The target was very short patch repair endonuclease from Gammaproteobacteria.

Target sequence: MAAIKSKNTKPEVAVRSGLHAMGYRYYLHRRSLPGSPDLVFPRRRAVIFVNGCFWHRHNCHLFRWPKTRKKFWFEKIEGNACNDKRNFASLRKDGWRILVIWECALRGKTRFPEEQVILRTADWLEGKCQFEVIQGR

Starting minibinder sequence: MKKYYMSKRKIRRLRRYVRRAKRGSLPNKRALRIIRRLEKILKRFRKKGAKDPKMIRELYRLLRQLWRLVIKPNE

Here is the predicted structure of the unmutated complex.
């Protein structure tokens, strides 16, 4: 399987470009925070992760176990999922609001119109919800 | 300065999105008023380009109002 891109993916670019057009400003891939969230909004105490469904082991149609190197991929993918849980717990303990946007919300047969995901994201940013997931329908 | 430029492809997607929302908004008069304003802005963008950041922000403000009024309740 080819190398998996974890930053500046098409879904990530779509989300951040739409938010920027709406007037939102943010930091990208802040390494000082657990999990290096894709978008960071310090004034709102909010972070957004735009997750690939394969890389982060999402239970959806975009995930399939690789046919080769099964032990390697199992350990890699399960490790990523474990890291996600640990990073989210750390961010929550520090008072960060977290939104997770799954790739399947923006790609494949379960996708929403891109504009709908962007508008829902903006609505979440303006609200008080501490944790939300946007995934394919 | 980042340019508030919207591609022809993005304008086409937004026009399709608004058309679909229009069909789902009947007979909601408030939603239809928002849609008419959106259609006017998008028609201008198609003809003259989407280069004014204030108009792009107004477009998204109206899209958000429409989404909250018609689409979010039915998700």
């Amino acid at each position: 399987m080819a190398a998996i891109k974890s930053k500046n993916t098409k879904p990530e670019v779509a989300v951040r470009s739409g938010l920027h057009a709406m007037g939102y400003r943010y930091y990208l891939h802040r390494r000082s925070l657990p999990g290096s969230p894709d978008l960071v909004f310090p004034r709102r105490r909010a972070v957004i992760f735009v997750n690939g469904c394969f890389w982060h082991r999402h239970n959806c149609h975009l995930f399939r176990w690789p046919k080769t190197r099964k032990k390697f991929w199992f350990e890699k993918i399960e490790g990523n999922a474990c890291n996600d849980k640990r990073n989210f717990a750390s961010l929550r303990k520090d008072g960060w609001r977290i939104l997770v946007i799954w790739e399947c919300a923006l790609r494949g047969k379960t996708r929403f119109p891109e504009e709908q995901v962007i508008l829902r994201t903006a609505d979440w940013l303006e609200g008080k919800c501490q944790f939300e997931v946007i995934q394919g329908r | 300065m980042k340019k508030y430029y919207m591609s022809k492809r993005k304008i086409r997607r937004l026009r399709r999105y608004v058309r679909r929302a229009k069909r789902g908004s009947l007979p909601n008069k408030r939603a239809l008023r928002i849609i008419r304003r959106l259609e006017k802005i998008l028609k201008r963008f198609r003809k003259k380009g989407a280069k004014d950041p204030k108009m792009i922000r107004e477009l998204y403000r109206l899209l958000r109002q429409l989404w909250r009024l018609v689409i979010k309740p039915n998700e």

All structures and effects on binding were computed rather than measured, with each outcome reflecting a prediction model's assessment of the interface.

The first variant changed binder tyrosine 60 to lysine, arginine 64 to tyrosine and arginine 68 to serine. In the starting design, the initial baseline, these residues respectively lay against target Ala21 and Met22, touched Glu126 and formed a salt bridge with Asp123. The variant was expected to be a much weaker binder. It could not be placed reliably, perhaps because aromatic packing and a charge pair were removed together.

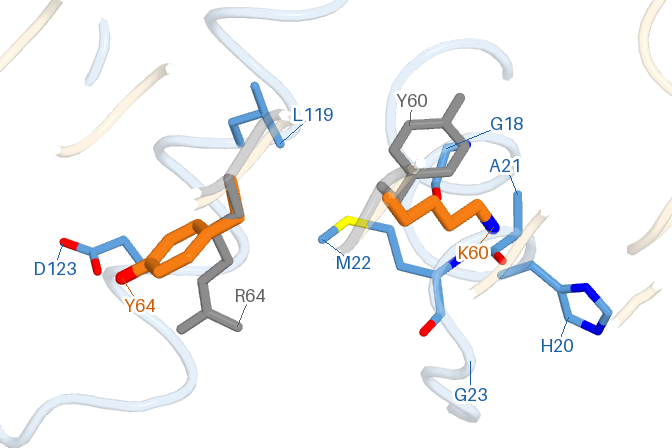
Binder arginine 64 to tyrosine and tyrosine 60 to lysine, with old side chains gray, new ones orange and target residues, including Ala21, Met22 and Asp123, blue. Throughout, dashed lines are the polar contacts of just the one model drawn; a bond that most other predictions lack is treated as absent in the text.

Binder tyrosine 4 to glutamate, isoleucine 71 to asparagine and glutamate 75 to tryptophan came next. Tyr4 had hydrogen-bonded to target Arg25, and Glu75 to target Gln116, which Ile71 grazed. A weaker binder was predicted. Asn71 still grazed that glutamine, but positions 4 and 75 held no stable contact, suggesting that their hydrogen bonds had helped. Contacts from binder Lys10 and Arg57 also disappeared.

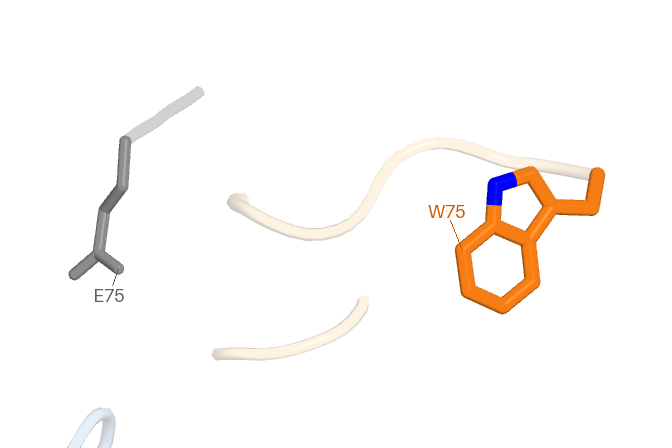
Binder glutamate 75 to tryptophan, with no target residue close enough to draw.

Another variant combined binder arginine 13 to histidine, tyrosine 17 to serine and isoleucine 56 to serine. Arg13 had paired with target Glu114 and Glu115, Tyr17 had covered target Pro113 and Glu115, and Ile56 had brushed target Ala21. It was expected to bind more weakly. Its placement was uncertain, but mostly neutral histidine and small serine probably sacrificed charge pairing and packing.

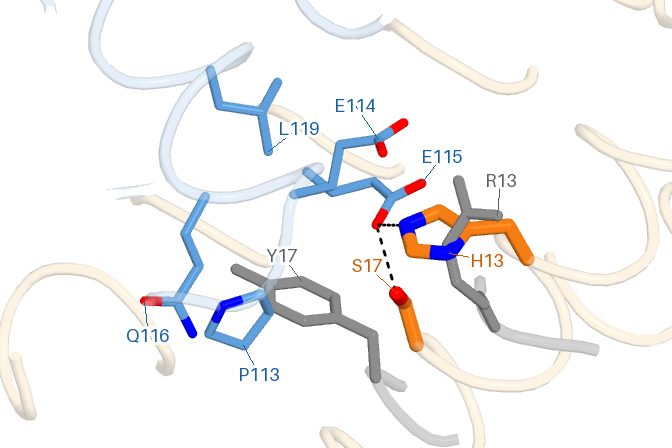
Binder tyrosine 17 to serine and arginine 13 to histidine, near target Pro113, Glu114 and Glu115.

Binder lysine 2 to serine, isoleucine 56 to leucine and tryptophan 67 to asparagine followed. Only Trp67 had made substantial contact, spanning target Leu119, Arg120 and Asp123. The prediction was a weaker binder. No dependable arrangement emerged, plausibly because asparagine could not cover the helix as the broad ring had.

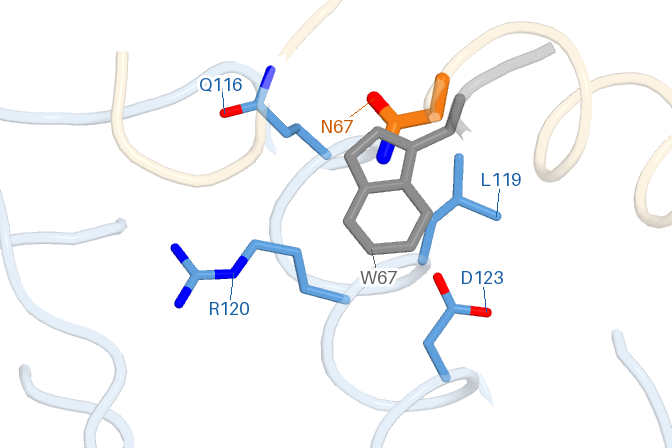
Binder tryptophan 67 to asparagine, beside target Leu119, Arg120 and Asp123.

The binder edits leucine 14 to isoleucine, arginine 64 to isoleucine and glutamate 75 to glutamine replaced residues touching target Glu115, Glu126 and Gln116, respectively. Binding was expected to be about as strong, and the baseline stayed. Ile14 kept its contact, Ile64 met target Ala122, and binder Tyr17 gained target Gln116 and Leu119. The added packing may have offset the hydrogen bond lost at position 75.

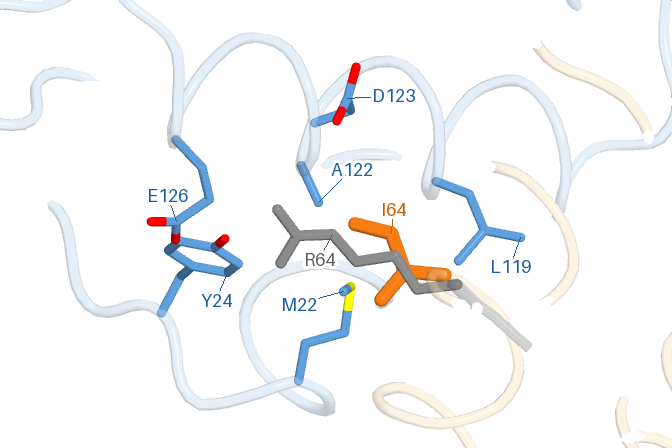
Binder arginine 64 to isoleucine, near target Ala122 and Glu126.

Binder leucine 14 to arginine and arginine 57 to glutamate altered side chains resting on target Glu115 and Met22, respectively. This variant was predicted to be a far weaker binder. With no trustworthy pose, the cause remained unclear, although acidic target neighbors might have seemed to suit arginine at 14.

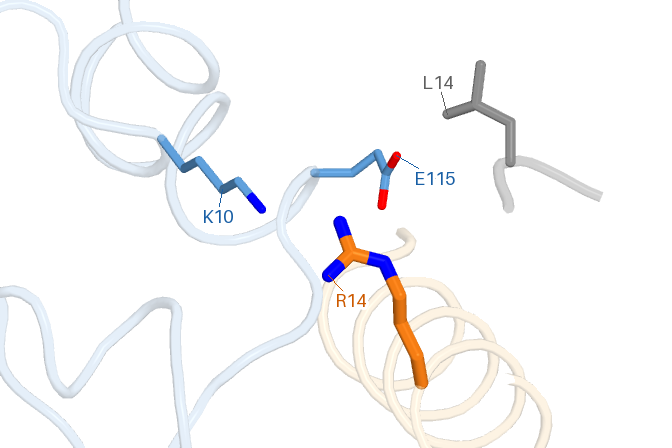
Binder leucine 14 to arginine, with target Lys10 and Glu115.

Next came binder tyrosine 4 to tryptophan, leucine 63 to asparagine and isoleucine 71 to tyrosine, at positions that had contacted target Arg25, Leu119 and, marginally, Gln116. The result was expected to be a weaker binder. It sat differently, with Trp4 on target Met22 and Leu119, Asn63 on target Leu119 and Tyr71 on target Phe112. These contacts apparently did not make up for the original fit.

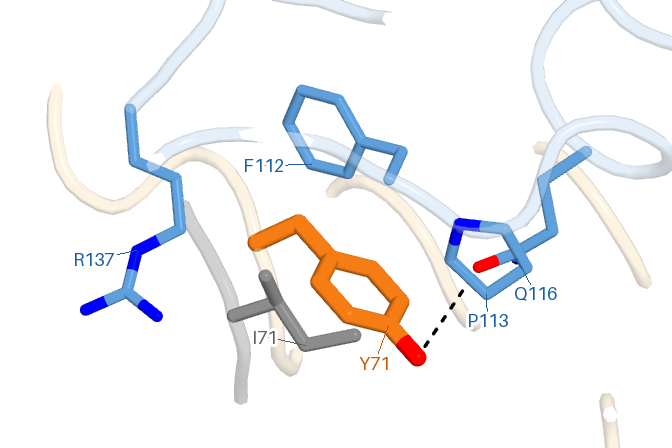
Binder isoleucine 71 to tyrosine, near target Phe112, Pro113 and Gln116.

Binder lysine 2 to leucine was paired with leucine 63 to aspartate. Lys2 had no lasting contact, whereas Leu63 lay against target Leu119. Predicted binding was much weaker. The variant found no reliable position, most likely because pressing a carboxylate against leucine sheds water without supplying a polar partner.

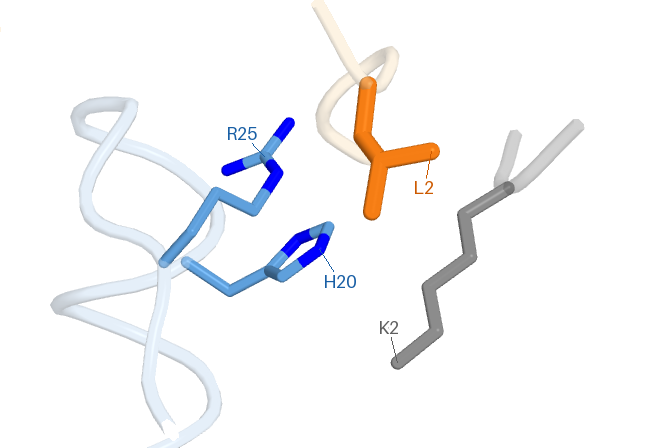
Binder lysine 2 to leucine, with target His20 and Arg25.

A further variant carried binder arginine 13 to lysine, leucine 14 to tyrosine and glutamate 75 to aspartate. Arg13 had bridged target Glu114 and Glu115, Leu14 had touched the latter, and Glu75 had hydrogen-bonded to target Gln116. A much weaker binder was expected. Its contacts were unresolved, but since charges were preserved, shorter reach or crowding by tyrosine may have been responsible.

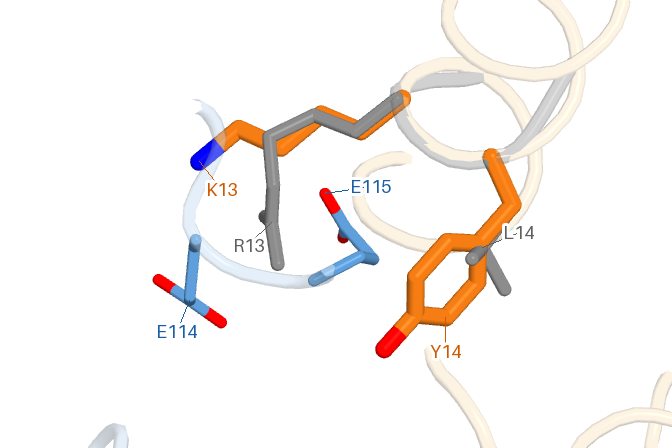
Binder arginine 13 to lysine and leucine 14 to tyrosine, beside target Glu114 and Glu115.

Binder tyrosine 60 to alanine and arginine 64 to valine revisited the ring over target Ala21 and Met22 and the side chain beside target Glu126. The variant was expected to bind far more weakly. It lacked a convincing pose, and the smaller side chains may have left the surface poorly covered.

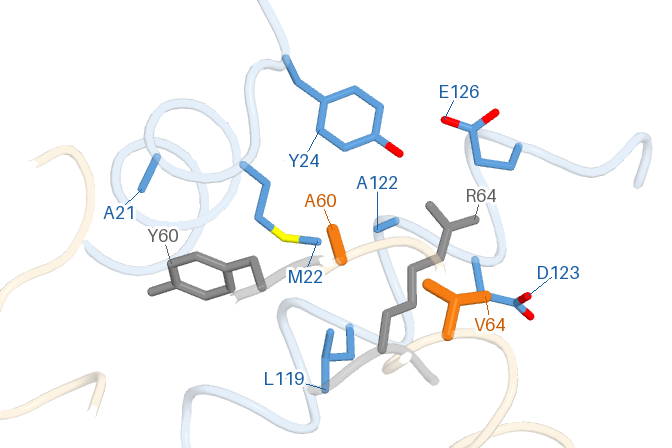
Binder arginine 64 to valine and tyrosine 60 to alanine, near target Ala21, Met22 and Glu126.

Binder arginine 13 to alanine, isoleucine 56 to phenylalanine and arginine 64 to lysine were then combined. The originals had respectively bridged target Glu114 and Glu115, skimmed Ala21 and touched Glu126. The calculation indicated a far weaker binder. Placement was unreliable, and either lost salt bridges or added bulk at 56 could have contributed.

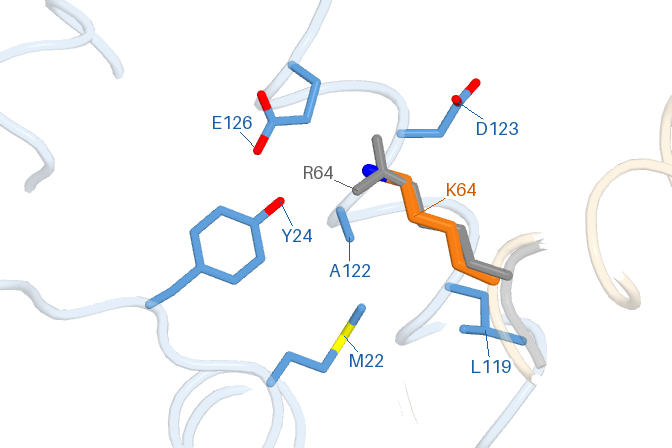
Binder arginine 64 to lysine, with target Leu119, Asp123 and Glu126.

The next binder edits were isoleucine 56 to valine, leucine 63 to serine and tryptophan 67 to glutamine. Ile56 had grazed target Ala21, while Leu63 and Trp67 shared target Leu119. This was expected to be a much weaker binder. No clear pose formed, consistent with the target leucine needing nonpolar cover.

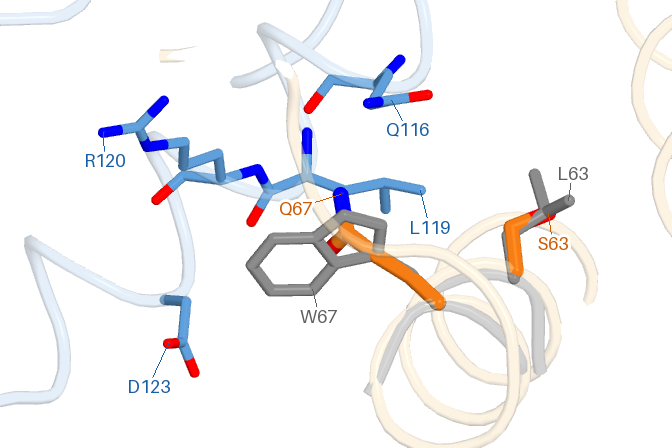
Binder tryptophan 67 to glutamine and leucine 63 to serine, around target Leu119, Arg120 and Asp123.

Binder tyrosine 17 to phenylalanine was paired with arginine 64 to leucine. Tyr17 had rested on target Pro113 and Glu115, and Arg64 on target Glu126. Expected to be a much stronger binder, this variant became the baseline. Phe17 met target Gln116 and Leu119, and Leu64 met target Leu119 and Asp123, although binder Arg57 left target Met22. Fuller hydrophobic enclosure of target Leu119 probably helped, but neither edit was tested alone.

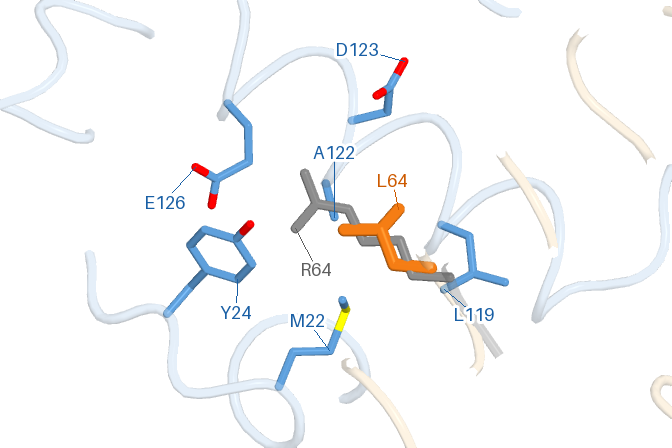
Binder arginine 64 to leucine, near target Leu119, Asp123 and Glu126.

Binder alanine 21 to isoleucine, lysine 40 to arginine and glutamate 58 to arginine involved residues without stable target contacts. A stronger binder was predicted, and all three edits were carried forward. The new residues also lacked such contacts, but binder Arg57 regained target Met22 and binder Arg68 added a salt bridge to target Glu126. The benefit may have been indirect, through helix packing or overall charge.

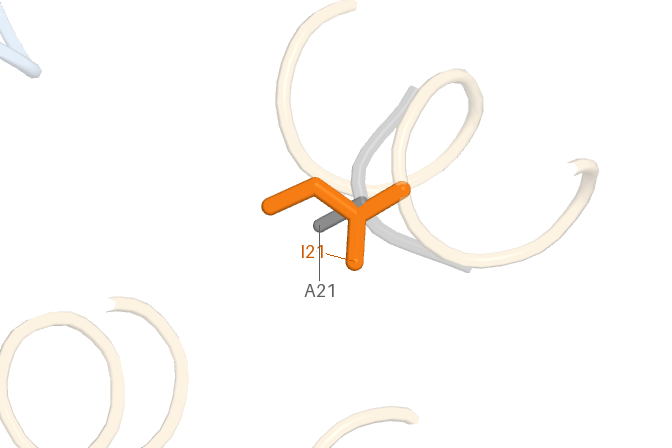
Binder alanine 21 to isoleucine, with no target residue near enough to show.

On this baseline came binder methionine 55 to aspartate, tryptophan 67 to leucine and arginine 68 to asparagine. Met55 had no persistent contact, Trp67 covered target Leu119, Arg120 and Asp123, and Arg68 paired with target Asp123 and Glu126. Binding was expected to be far weaker. The variant could not be positioned with confidence, possibly because both the ring and the salt bridges were gone.

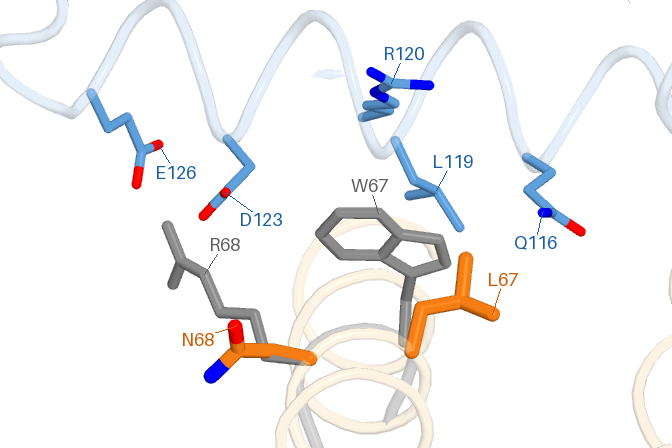
Binder tryptophan 67 to leucine and arginine 68 to asparagine, near target Leu119, Asp123 and Glu126.

Another variant changed binder leucine 32 to lysine, isoleucine 34 to leucine and tryptophan 67 to tyrosine. Only Trp67 had steadily engaged the target, at Leu119, Arg120 and Asp123. The variant was expected to be a stronger binder and became the baseline. Tyr67 kept the same partners, suggesting that a smaller ring sufficed, while binder Arg68 lost target Glu126. The contacts did not explain the gain.

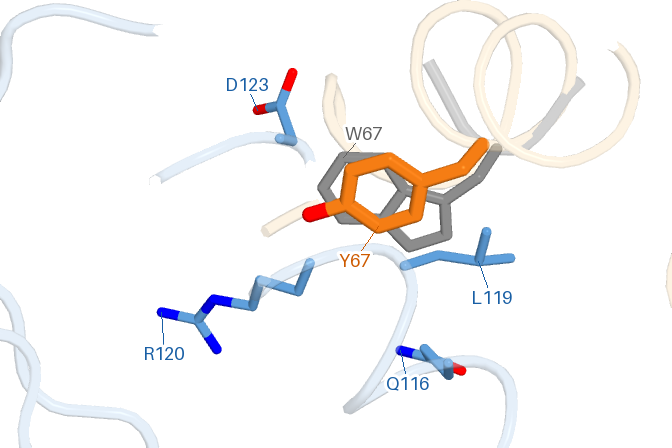
Binder tryptophan 67 to tyrosine, beside target Leu119, Arg120 and Asp123.

Binder phenylalanine 17 to isoleucine, leucine 63 to glutamine and tyrosine 67 to isoleucine altered residues that all touched target Leu119. A much weaker binder was predicted. No credible pose remained, perhaps because isoleucines could not match the rings' flat surfaces and glutamine was too polar.

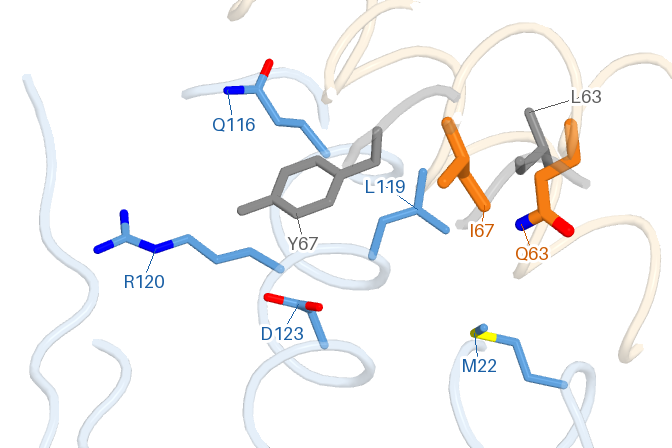
Binder tyrosine 67 to isoleucine and leucine 63 to glutamine, near target Leu119, Arg120 and Asp123.

The best design thus carried Phe17, Ile21, Lys32, Leu34, Arg40, Arg58, Leu64 and Tyr67 as its edits. Its interface was confidently modelled, and it was expected to be a much stronger binder than the starting design.

Final sequence: MKKYYMSKRKIRRLRRFVRRIKRGSLPNKRAKRLIRRLERILKRFRKKGAKDPKMIRRLYRLLLQLYRLVIKPNE

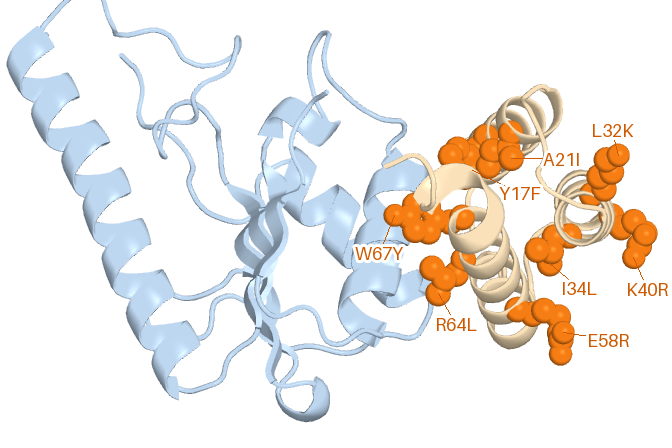
The whole final complex, with the target pale blue, the binder pale orange and side chains differing from the start as orange spheres.

The predictions favored nonpolar cover around target Leu119, supplied by binder Phe17, Leu63, Leu64 and an aromatic residue at 67, with binder Tyr60 over target Ala21 and Met22 and binder Leu14 against target Glu115. Around this patch they favored positive side chains, with binder Lys10 and Arg13 facing the target's Glu114 and Glu115 region, and binder Arg68 and Lys72 facing target Asp123. Although the edits came in groups, the predictions argued against polar residues at binder position 63, removal of the rings at 17, 60 or 67, bulky replacements at 14, and loss of the arginines at 13 or 68.